The binder covered one helix of the target, along with neighbouring loops and strands that present a mix of hydrophobic and charged side chains. The target was a heavy-metal-associated domain-containing protein from Nakamurella, and the binder a 120-residue nanobody. All structures and binding effects here are model predictions, not experimental findings.

Target sequence: MTQITSVPVLESFTTTFEVVGMTCSHCVGSVTGELTDTVLGVRNVQIDLASGEVIVVSAVPITESAATAAVEEAGYRLTPGSWR

Starting nanobody: EVQLVESGGGLVQAGGSLRLSCAASGFTSIRRDVTWYRQAPGKEREWVAAINSNGNTEYADSVKGRFTISRDNSKNTVYLQMNSLKPEDTAVYYCNVYEILGPYSGKEYWGQGTQVTVSS

Modelled complex:
């Protein structure tokens, strides 16, 4: 069975939101870990510390409620209204 | 060694039901996302339904209300109950497992597929 990484994925999903309170690389690791571990389908997370912007790539669409719960579990807060 | 086995496919009349199984063994982490994909002849593989280790689920719009994904942890098996089947559901169905190994690492596994054919 061939590893899936070579399949052209027409349904990868990208979600962007902002997180308040991330000030260091440990913060990034905590938010990344909770999103990856708890939100269904998350495959990649990119975080810009300067802006607080978080970009999530996933196999299926993710929900704001799930992302909010993961961010809060990590100790931070998803900015209301930033979901896009 | 990791093993994934899909089963439960077959030929069914439109409006009928089938239950697919994805039996899994050999993983080192209990944190695994399981996604059913399907691929019809001449089409690209598409996601259908997914479930994580917490029991959270998602469905593609084309199958919402007709398909239900569930898991039985005692058997390390994920099921896809497919009701109200349509000819356009005809495809090879693949079980995909994403094993979460850490915040920056994971590994993806695919089964061999099981054929579902829905006749009108």
């Amino acid at each position: 069975m061939t590893q899936i990484t070579s399949v052209p994925v027409l349904e990868s999903f990208t979600t962007t939101f902002e997180v308040v309170g991330m000030t260091c690389s440990h913060c990034v690791g905590s938010v990344t870990g909770e999103l990856t571990d708890t939100v269904l389908g998350v495959r990649n997370v990119q975080i810009d510390l300067a802006s607080g912007e978080v970009i999530v790539v996933s196999a299926v669409p993710i929900t704001e409620s799930a992302a909010t719960a993961a961010v809060e579990e990590a100790g931070y807060r998803l900015t209301p209204g930033s979901w896009r | 060694e990791v093993q994934l086995v899909e089963s439960g496919g077959g030929l069914v009349q439109a409006g009928g039901s089938l239950r697919l199984s994805c039996a899994a063994s050999g993983f080192t982490s209990i944190r695994r996302d399981v996604t059913w994909y399907r691929q019809a002849p001449g089409k690209e593989r598409e996601w259908v339904a997914a479930i994580n280790s917490n029991g959270n689920t998602e469905y593609a719009d084309s199958v919402k209300g007709r398909f239900t994904i569930s898991r039985d942890n005692s058997k390390n098996t994920v099921y896809l109950q497919m009701n109200s089947l349509k000819p356009e559901d005809t495809a090879v169905y693949y079980c995909n497992v994403y094993e979460i190994l850490g915040p920056y690492s994971g590994k993806e596994y695919w089964g061999q597929g099981t054929q579902v054919t829905v006749s009108s």

Numbering is sequential along each chain, and all mutations were in the nanobody.

## Variant 1

Thr57→His/Glu58→Asp/Tyr98→Trp changed two CDR2 residues and one in CDR3. Thr57 had grazed target Leu40, Glu58 had packed against it, and Tyr98 had lain against target Arg43. The variant ranked level with the starting design and was not kept. In a shifted pose, His57 and Asp58 only brushed Leu40, while Trp98 still covered Arg43, suggesting that another large aromatic ring could fit there.

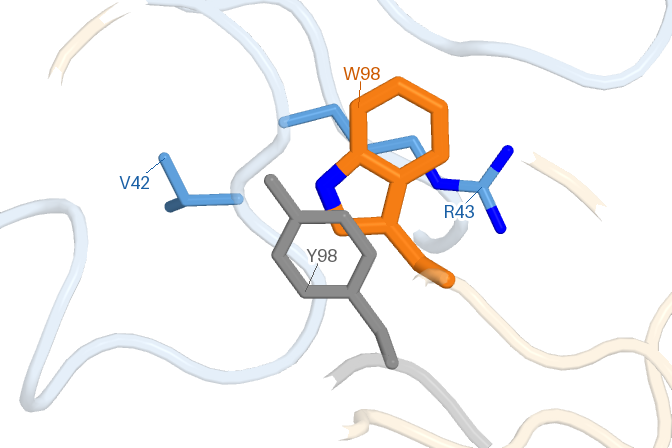
Tyr98→Trp beside target Val42 and Arg43, with the old side chain gray, the new one orange and target residues blue. Dashes in these pictures mark polar contacts in a single prediction; the text counts only contacts that most of the models share.

## Variant 2

In Asn56→Trp/Asn96→Phe, the CDR2 asparagine had lightly touched target Thr38 and Leu40, and the CDR3 one had hydrogen-bonded to target Arg43. Predicted binding was much worse, with no reliable placement on the target. Either bulky ring may have crowded the interface.

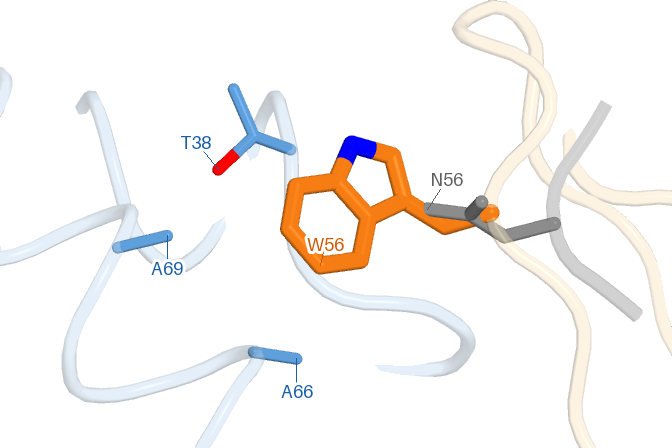
Asn56→Trp with target Thr38, Ala66 and Ala69.

## Variant 3

Ile30→Asp/Asn52→Asp/Lys107→Arg touched all three CDRs, but only Asn52 had a steady contact, against target Leu40. This variant was predicted to bind better and became the best design so far. Asp52 still packed on Leu40, the other two remained off the target, and binder Ile100 lost its packing on target Thr36. These contacts did not explain the gain.

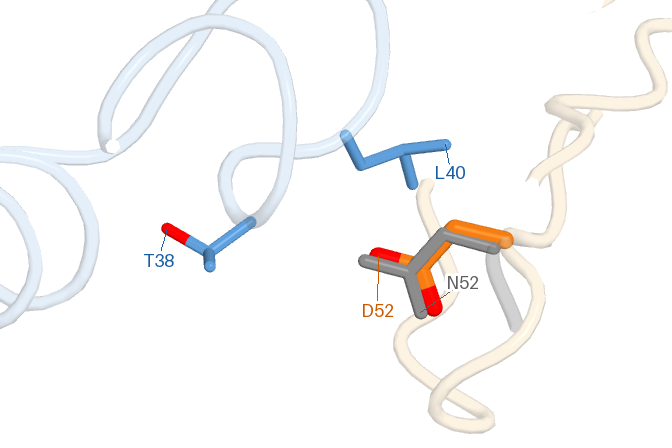
Asn52→Asp with target Thr38 and Leu40.

## Variant 4

Thr28→Ile/Arg32→Asn replaced two CDR1 residues without steady target contacts. It ranked higher than variant 3 and was carried forward with the earlier three mutations. Neither new residue engaged the target, but binder Asp33 formed a salt bridge to target Arg43, which lost its bonds to binder Asn96 and Glu108. Binder Arg31 also stopped packing on target Asp37, though a salt bridge linked them. The benefit was probably indirect, perhaps through the shape of CDR1.

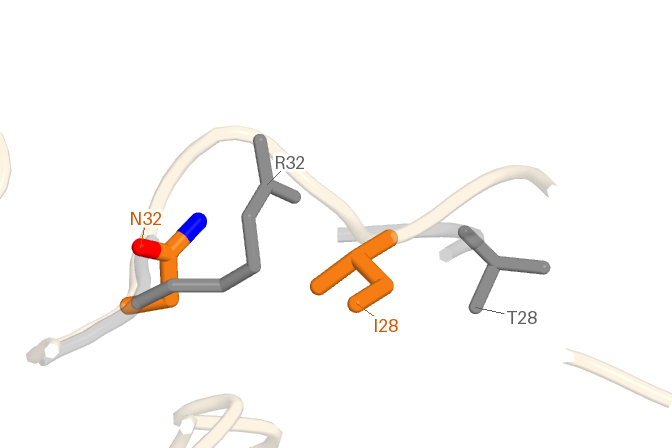
Thr28→Ile/Arg32→Asn, with the old binder laid onto the new pose and no target residue close enough to draw.

## Variant 5

Before Glu58→Ala/Gly102→Asn/Glu108→Asp, Glu58 had packed on target Leu40, while the two CDR3 residues had grazed target Thr36 and Leu10, respectively. The ranking held level, so variant 4 stayed. Ala58 barely reached Leu40, Asp108 replaced binder Asp33 in the salt bridge to target Arg43, and binder Pro103 gained contacts with target Gly33 and Thr36. Gains and losses may have cancelled.

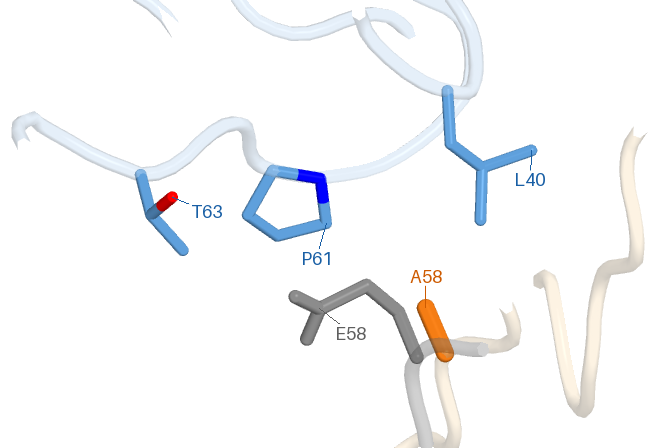
Glu58→Ala with target Leu40, Pro61 and Thr63.

## Variant 6

Arg31→Ile/Ile100→Tyr replaced CDR1's salt-bridge partner for target Asp37 and a CDR3 residue that had brushed target Thr36 and Asp37. It ranked far lower than the best design so far. Tyr100 packed on Thr36, but Ile31 made no steady contact, and binder Asp33 lost its bridge to target Arg43. Losing the positive charge opposite Asp37 was a plausible cause, though not tested alone.

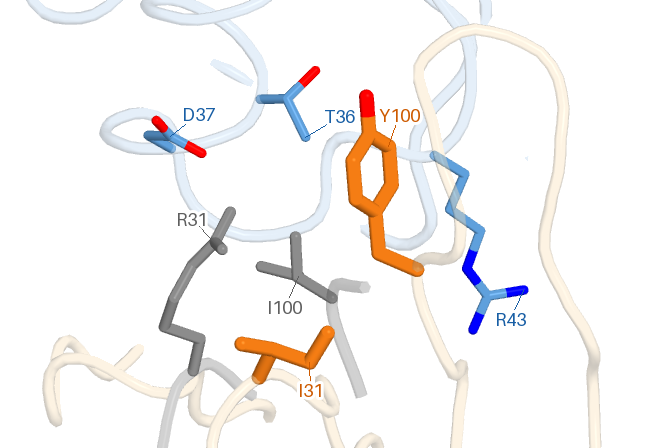
Arg31→Ile/Ile100→Tyr with target Thr36, Asp37 and Arg43.

## Variant 7

Tyr98→Leu/Ile100→Phe/Gly102→Ser lay wholly in CDR3, where Tyr98 had covered target Arg43 and the others had skimmed the helix at target Thr36. The variant was predicted to bind much worse and found no dependable pose. Leucine lacks a flat ring to lay against arginine, which may have contributed.

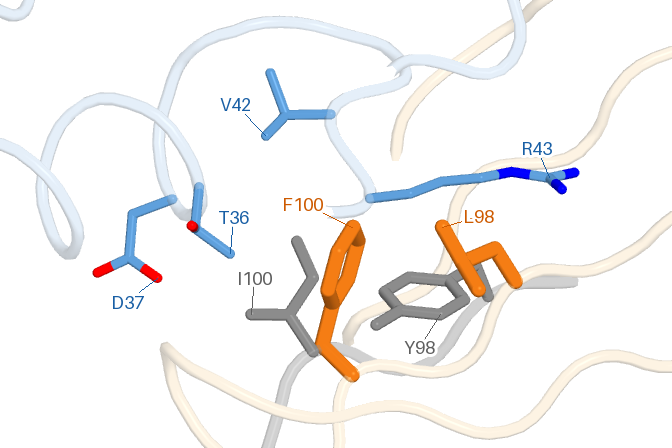
Tyr98→Leu/Ile100→Phe with target Thr36, Asp37, Val42 and Arg43.

## Variant 8

Val34→Thr/Glu58→Ala altered a CDR1 residue with no steady contact and the glutamate resting on target Leu40. Predicted binding was essentially unchanged, and the pair was not kept. Thr34 stayed off the target and Ala58 only grazed Leu40, so the glutamate's packing appeared dispensable.

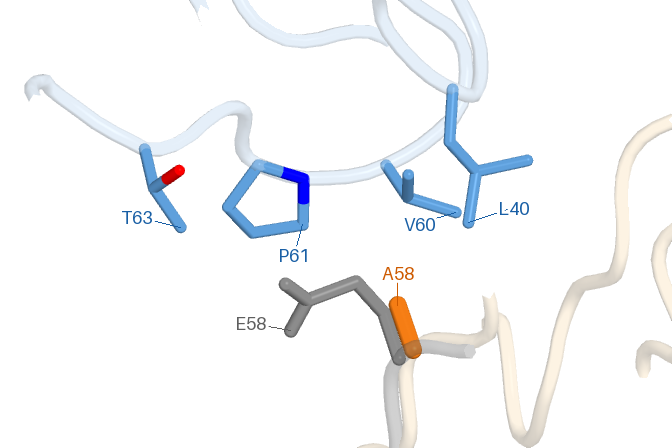
Glu58→Ala with target Leu40, Val60, Pro61 and Thr63.

## Variant 9

Arg31→Tyr/Asp33→Gly changed both CDR1 salt-bridge residues. Arg31 had paired with target Asp37, while Asp33 had paired with target Arg43, packed on Leu40 and hydrogen-bonded to the Gly41 backbone. The ranking fell far lower, and the binder's position became uncertain. Removing both charges probably left the loop unanchored.

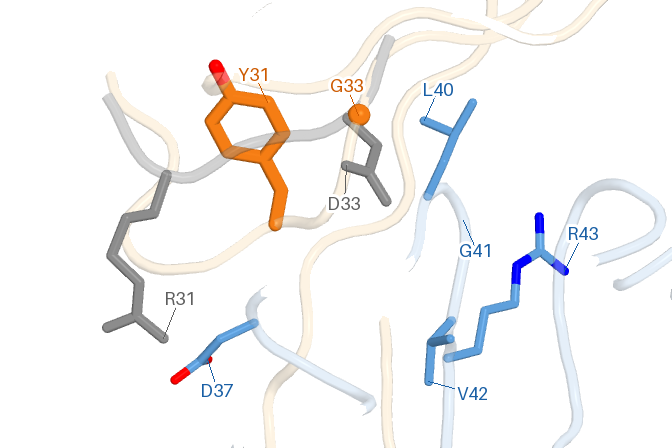
Arg31→Tyr/Asp33→Gly with target Asp37, Leu40, Gly41 and Arg43.

## Variant 10

In Ala50→Val/Ile51→Gly, the CDR2 alanine had packed on target Leu40 and the isoleucine had barely met it. Binding was predicted to be much worse. Val50 reached both Leu40 and target Val60, while target Arg43 traded binder Asp33 for CDR3 partners. The extra bulk may have displaced the binder, or glycine may have loosened the base of CDR2.

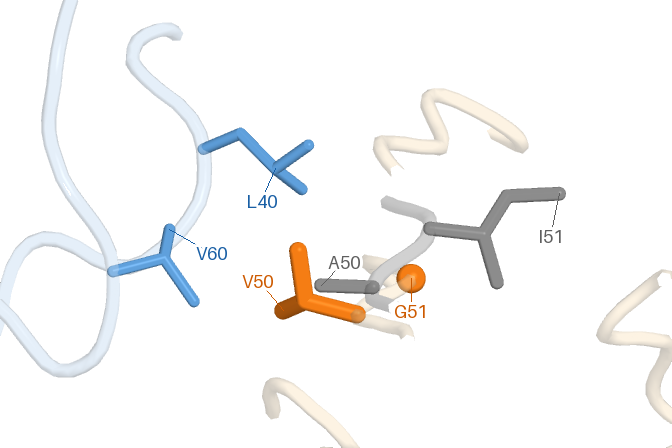
Ala50→Val/Ile51→Gly with target Leu40 and Val60.

## Variant 11

Glu58→Met/Gly102→Asn/Arg107→Lys replaced residues that had, in order, packed on target Leu40, grazed target Thr36 and made no steady contact. It ranked alongside variant 4, which was retained. Met58 packed on target Val60 and Pro61 instead. As in variant 5, Asn102 came with new helix contacts for binder Pro103 and loss of binder Asp33's salt bridge, again without net gain.

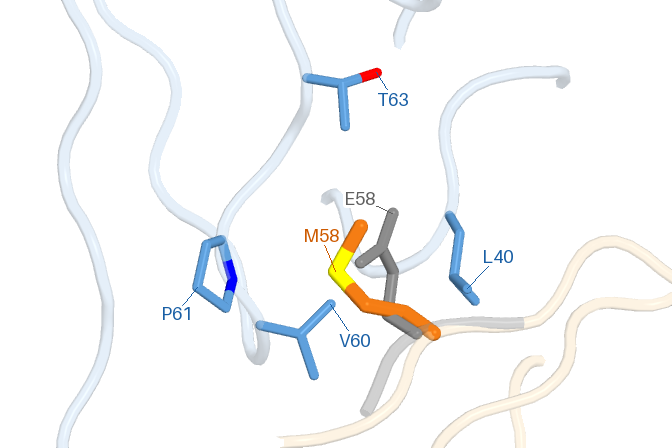
Glu58→Met with target Leu40, Val60, Pro61 and Thr63.

## Variant 12

Tyr98→Leu/Pro103→Thr/Glu108→Leu changed CDR3 residues that had packed on target Arg43, packed on target Thr32 and brushed target Leu10, respectively. The variant ranked far lower, without a credible pose. Losing the ring, the proline's rigidity or the charge could each have mattered.

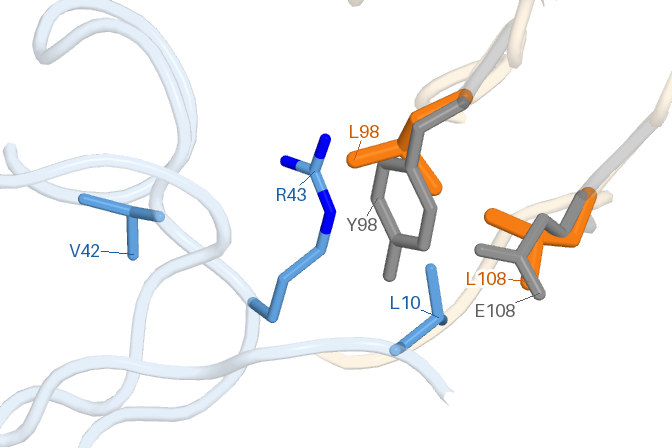
Tyr98→Leu/Glu108→Leu laid onto the earlier design's pose, with target Leu10, Val42 and Arg43.

## Variant 13

Asp33→Thr/Ala50→Leu/Tyr98→Phe spanned the CDRs. Asp33 had engaged target Leu40, Gly41 and Arg43, with Ala50 also on Leu40 and Tyr98 on Arg43. Much worse binding was predicted, and no placement was trustworthy. Threonine could not supply the charge, and leucine may have been too large beside Leu40.

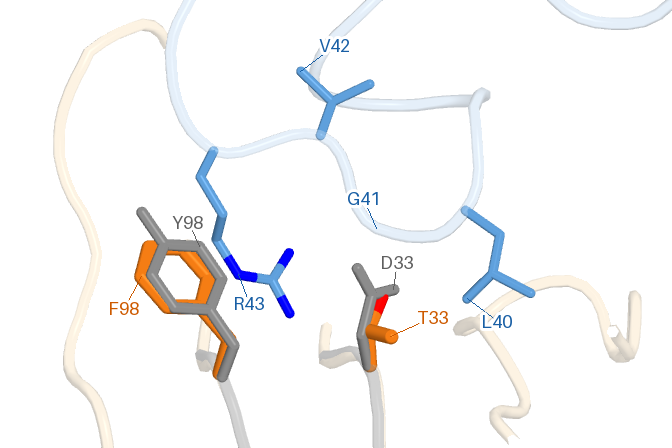
Asp33→Thr/Tyr98→Phe laid onto the earlier design's pose, with target Leu40, Gly41, Val42 and Arg43.

## Variant 14

Asp33→Trp/Ile51→Pro replaced the aspartate facing target Leu40, Gly41 and Arg43, and the isoleucine grazing Leu40. It ranked far lower and gave no convincing complex. Tryptophan may have overfilled the site, or proline may have distorted the start of CDR2.

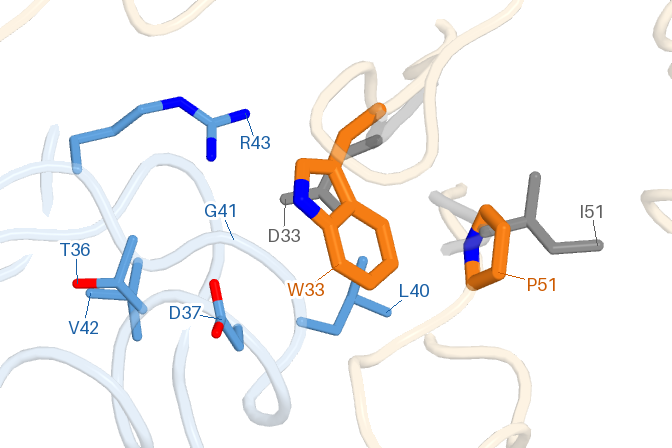
Asp33→Trp/Ile51→Pro laid onto the earlier design's pose, with target Asp37, Leu40, Gly41 and Arg43.

## Variant 15

Before Thr35→Gln/Pro103→Ser, the CDR1 threonine had lightly touched target Arg43 and Val60, and the CDR3 proline had rested on target Thr32. The variant was predicted to bind much worse, with its pose unresolved. Glutamine may have lacked room, or serine may have made CDR3 too flexible.

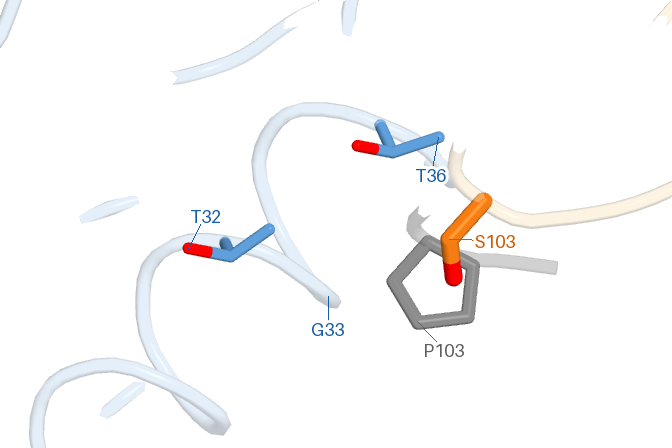
Pro103→Ser with target Thr32, Gly33 and Thr36.

## Variant 16

Glu58→Asp/Tyr98→Phe trimmed the side chains lying on target Leu40 and Arg43, respectively. It ranked lower. Asp58 only grazed Leu40 and Phe98 still covered Arg43, but binder Asp33 lost its salt bridge and binder Arg45 its packing on target Leu10. Since Asp58 had been tolerated in variant 1, the phenylalanine was the likelier cause, though the backgrounds differed.

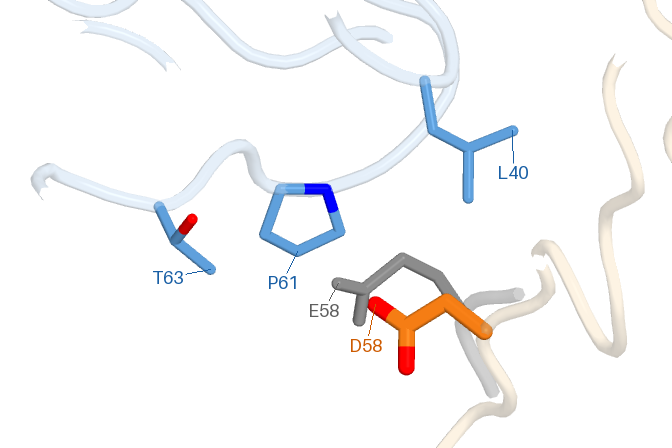
Glu58→Asp with target Leu40, Pro61 and Thr63.

## Variant 17

Asp33→Tyr/Ile100→Asn changed the CDR1 contact with target Leu40, Gly41 and Arg43, and a light CDR3 contact with target Thr36 and Asp37. Predicted binding was worse. Tyr33 packed on Leu40, Gly41 and target Ala59 and hydrogen-bonded to the backbone of Gly41 and target Val42, while Asn100 bonded to Asp37. Binder Glu108 took over the bridge to Arg43. The added contacts apparently did not make up for what was replaced.

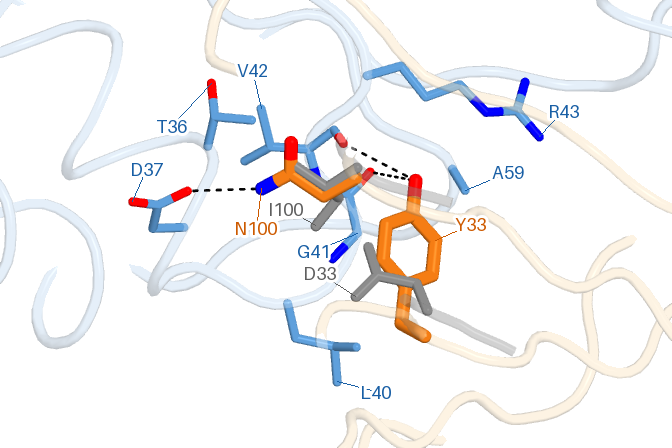
Asp33→Tyr/Ile100→Asn with target Asp37, Leu40, Gly41, Val42, Arg43 and Ala59.

## Variant 18

Asp52→Met/Glu58→Val/Tyr98→Asp replaced two CDR2 residues packed on target Leu40 and the ring on target Arg43. The variant ranked far lower and could not be placed reliably. Aspartate could in principle pair with arginine, but may have been a poor substitute for the broad ring; the CDR2 mutations could also have been responsible.

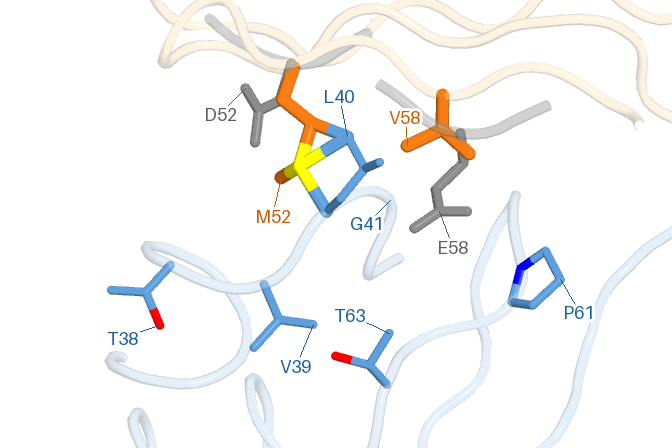
Asp52→Met/Glu58→Val with target Thr38, Leu40, Pro61 and Thr63.

## The resulting design

Variant 4 was the best overall, carrying Thr28→Ile/Ile30→Asp/Arg32→Asn/Asn52→Asp/Lys107→Arg. It ranked far higher than the start, with a moderately confident predicted interface. Of the five mutated positions, only 52 steadily touched the target.

Final nanobody: EVQLVESGGGLVQAGGSLRLSCAASGFISDRNDVTWYRQAPGKEREWVAAIDSNGNTEYADSVKGRFTISRDNSKNTVYLQMNSLKPEDTAVYYCNVYEILGPYSGREYWGQGTQVTVSS

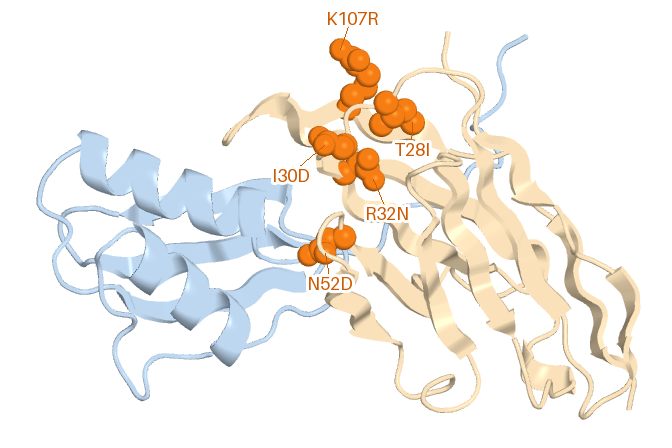
The final complex, with the target pale blue, the binder pale orange and side chains that differ from the start as orange spheres.

## What the target wants

The predictions favored a binder centred on target Leu40 and Arg43. Around Leu40 they favored compact side chains: Asp33, Ala50 and Asp52. Binder Asp33 also bonded to the target Gly41 backbone and to Arg43, and every variant replacing it ranked lower, although its salt bridge could be lost without penalty. Arg43 suited a large aromatic at binder position 98, either tyrosine or possibly tryptophan, and target Asp37 suited the positive charge of binder Arg31.

On the flanks, binder Pro103 and Tyr104 rested on target Thr32. The nanobody framework covered the hydrophobic patches, with Trp47 on target Phe13, Val60 and Pro61, and Tyr37, Arg45 and Trp110 on target Leu10. These framework residues and Tyr104 were never varied. Position 58 was permissive, accepting alanine or methionine.

The predictions disfavored variants that removed the CDR1 charges, enlarged Ala50, put glycine or proline at 51, lost the ring at 98 or replaced Pro103. Because mutations always came in groups, none of these effects was isolated. Extra contacts alone did not improve predicted binding.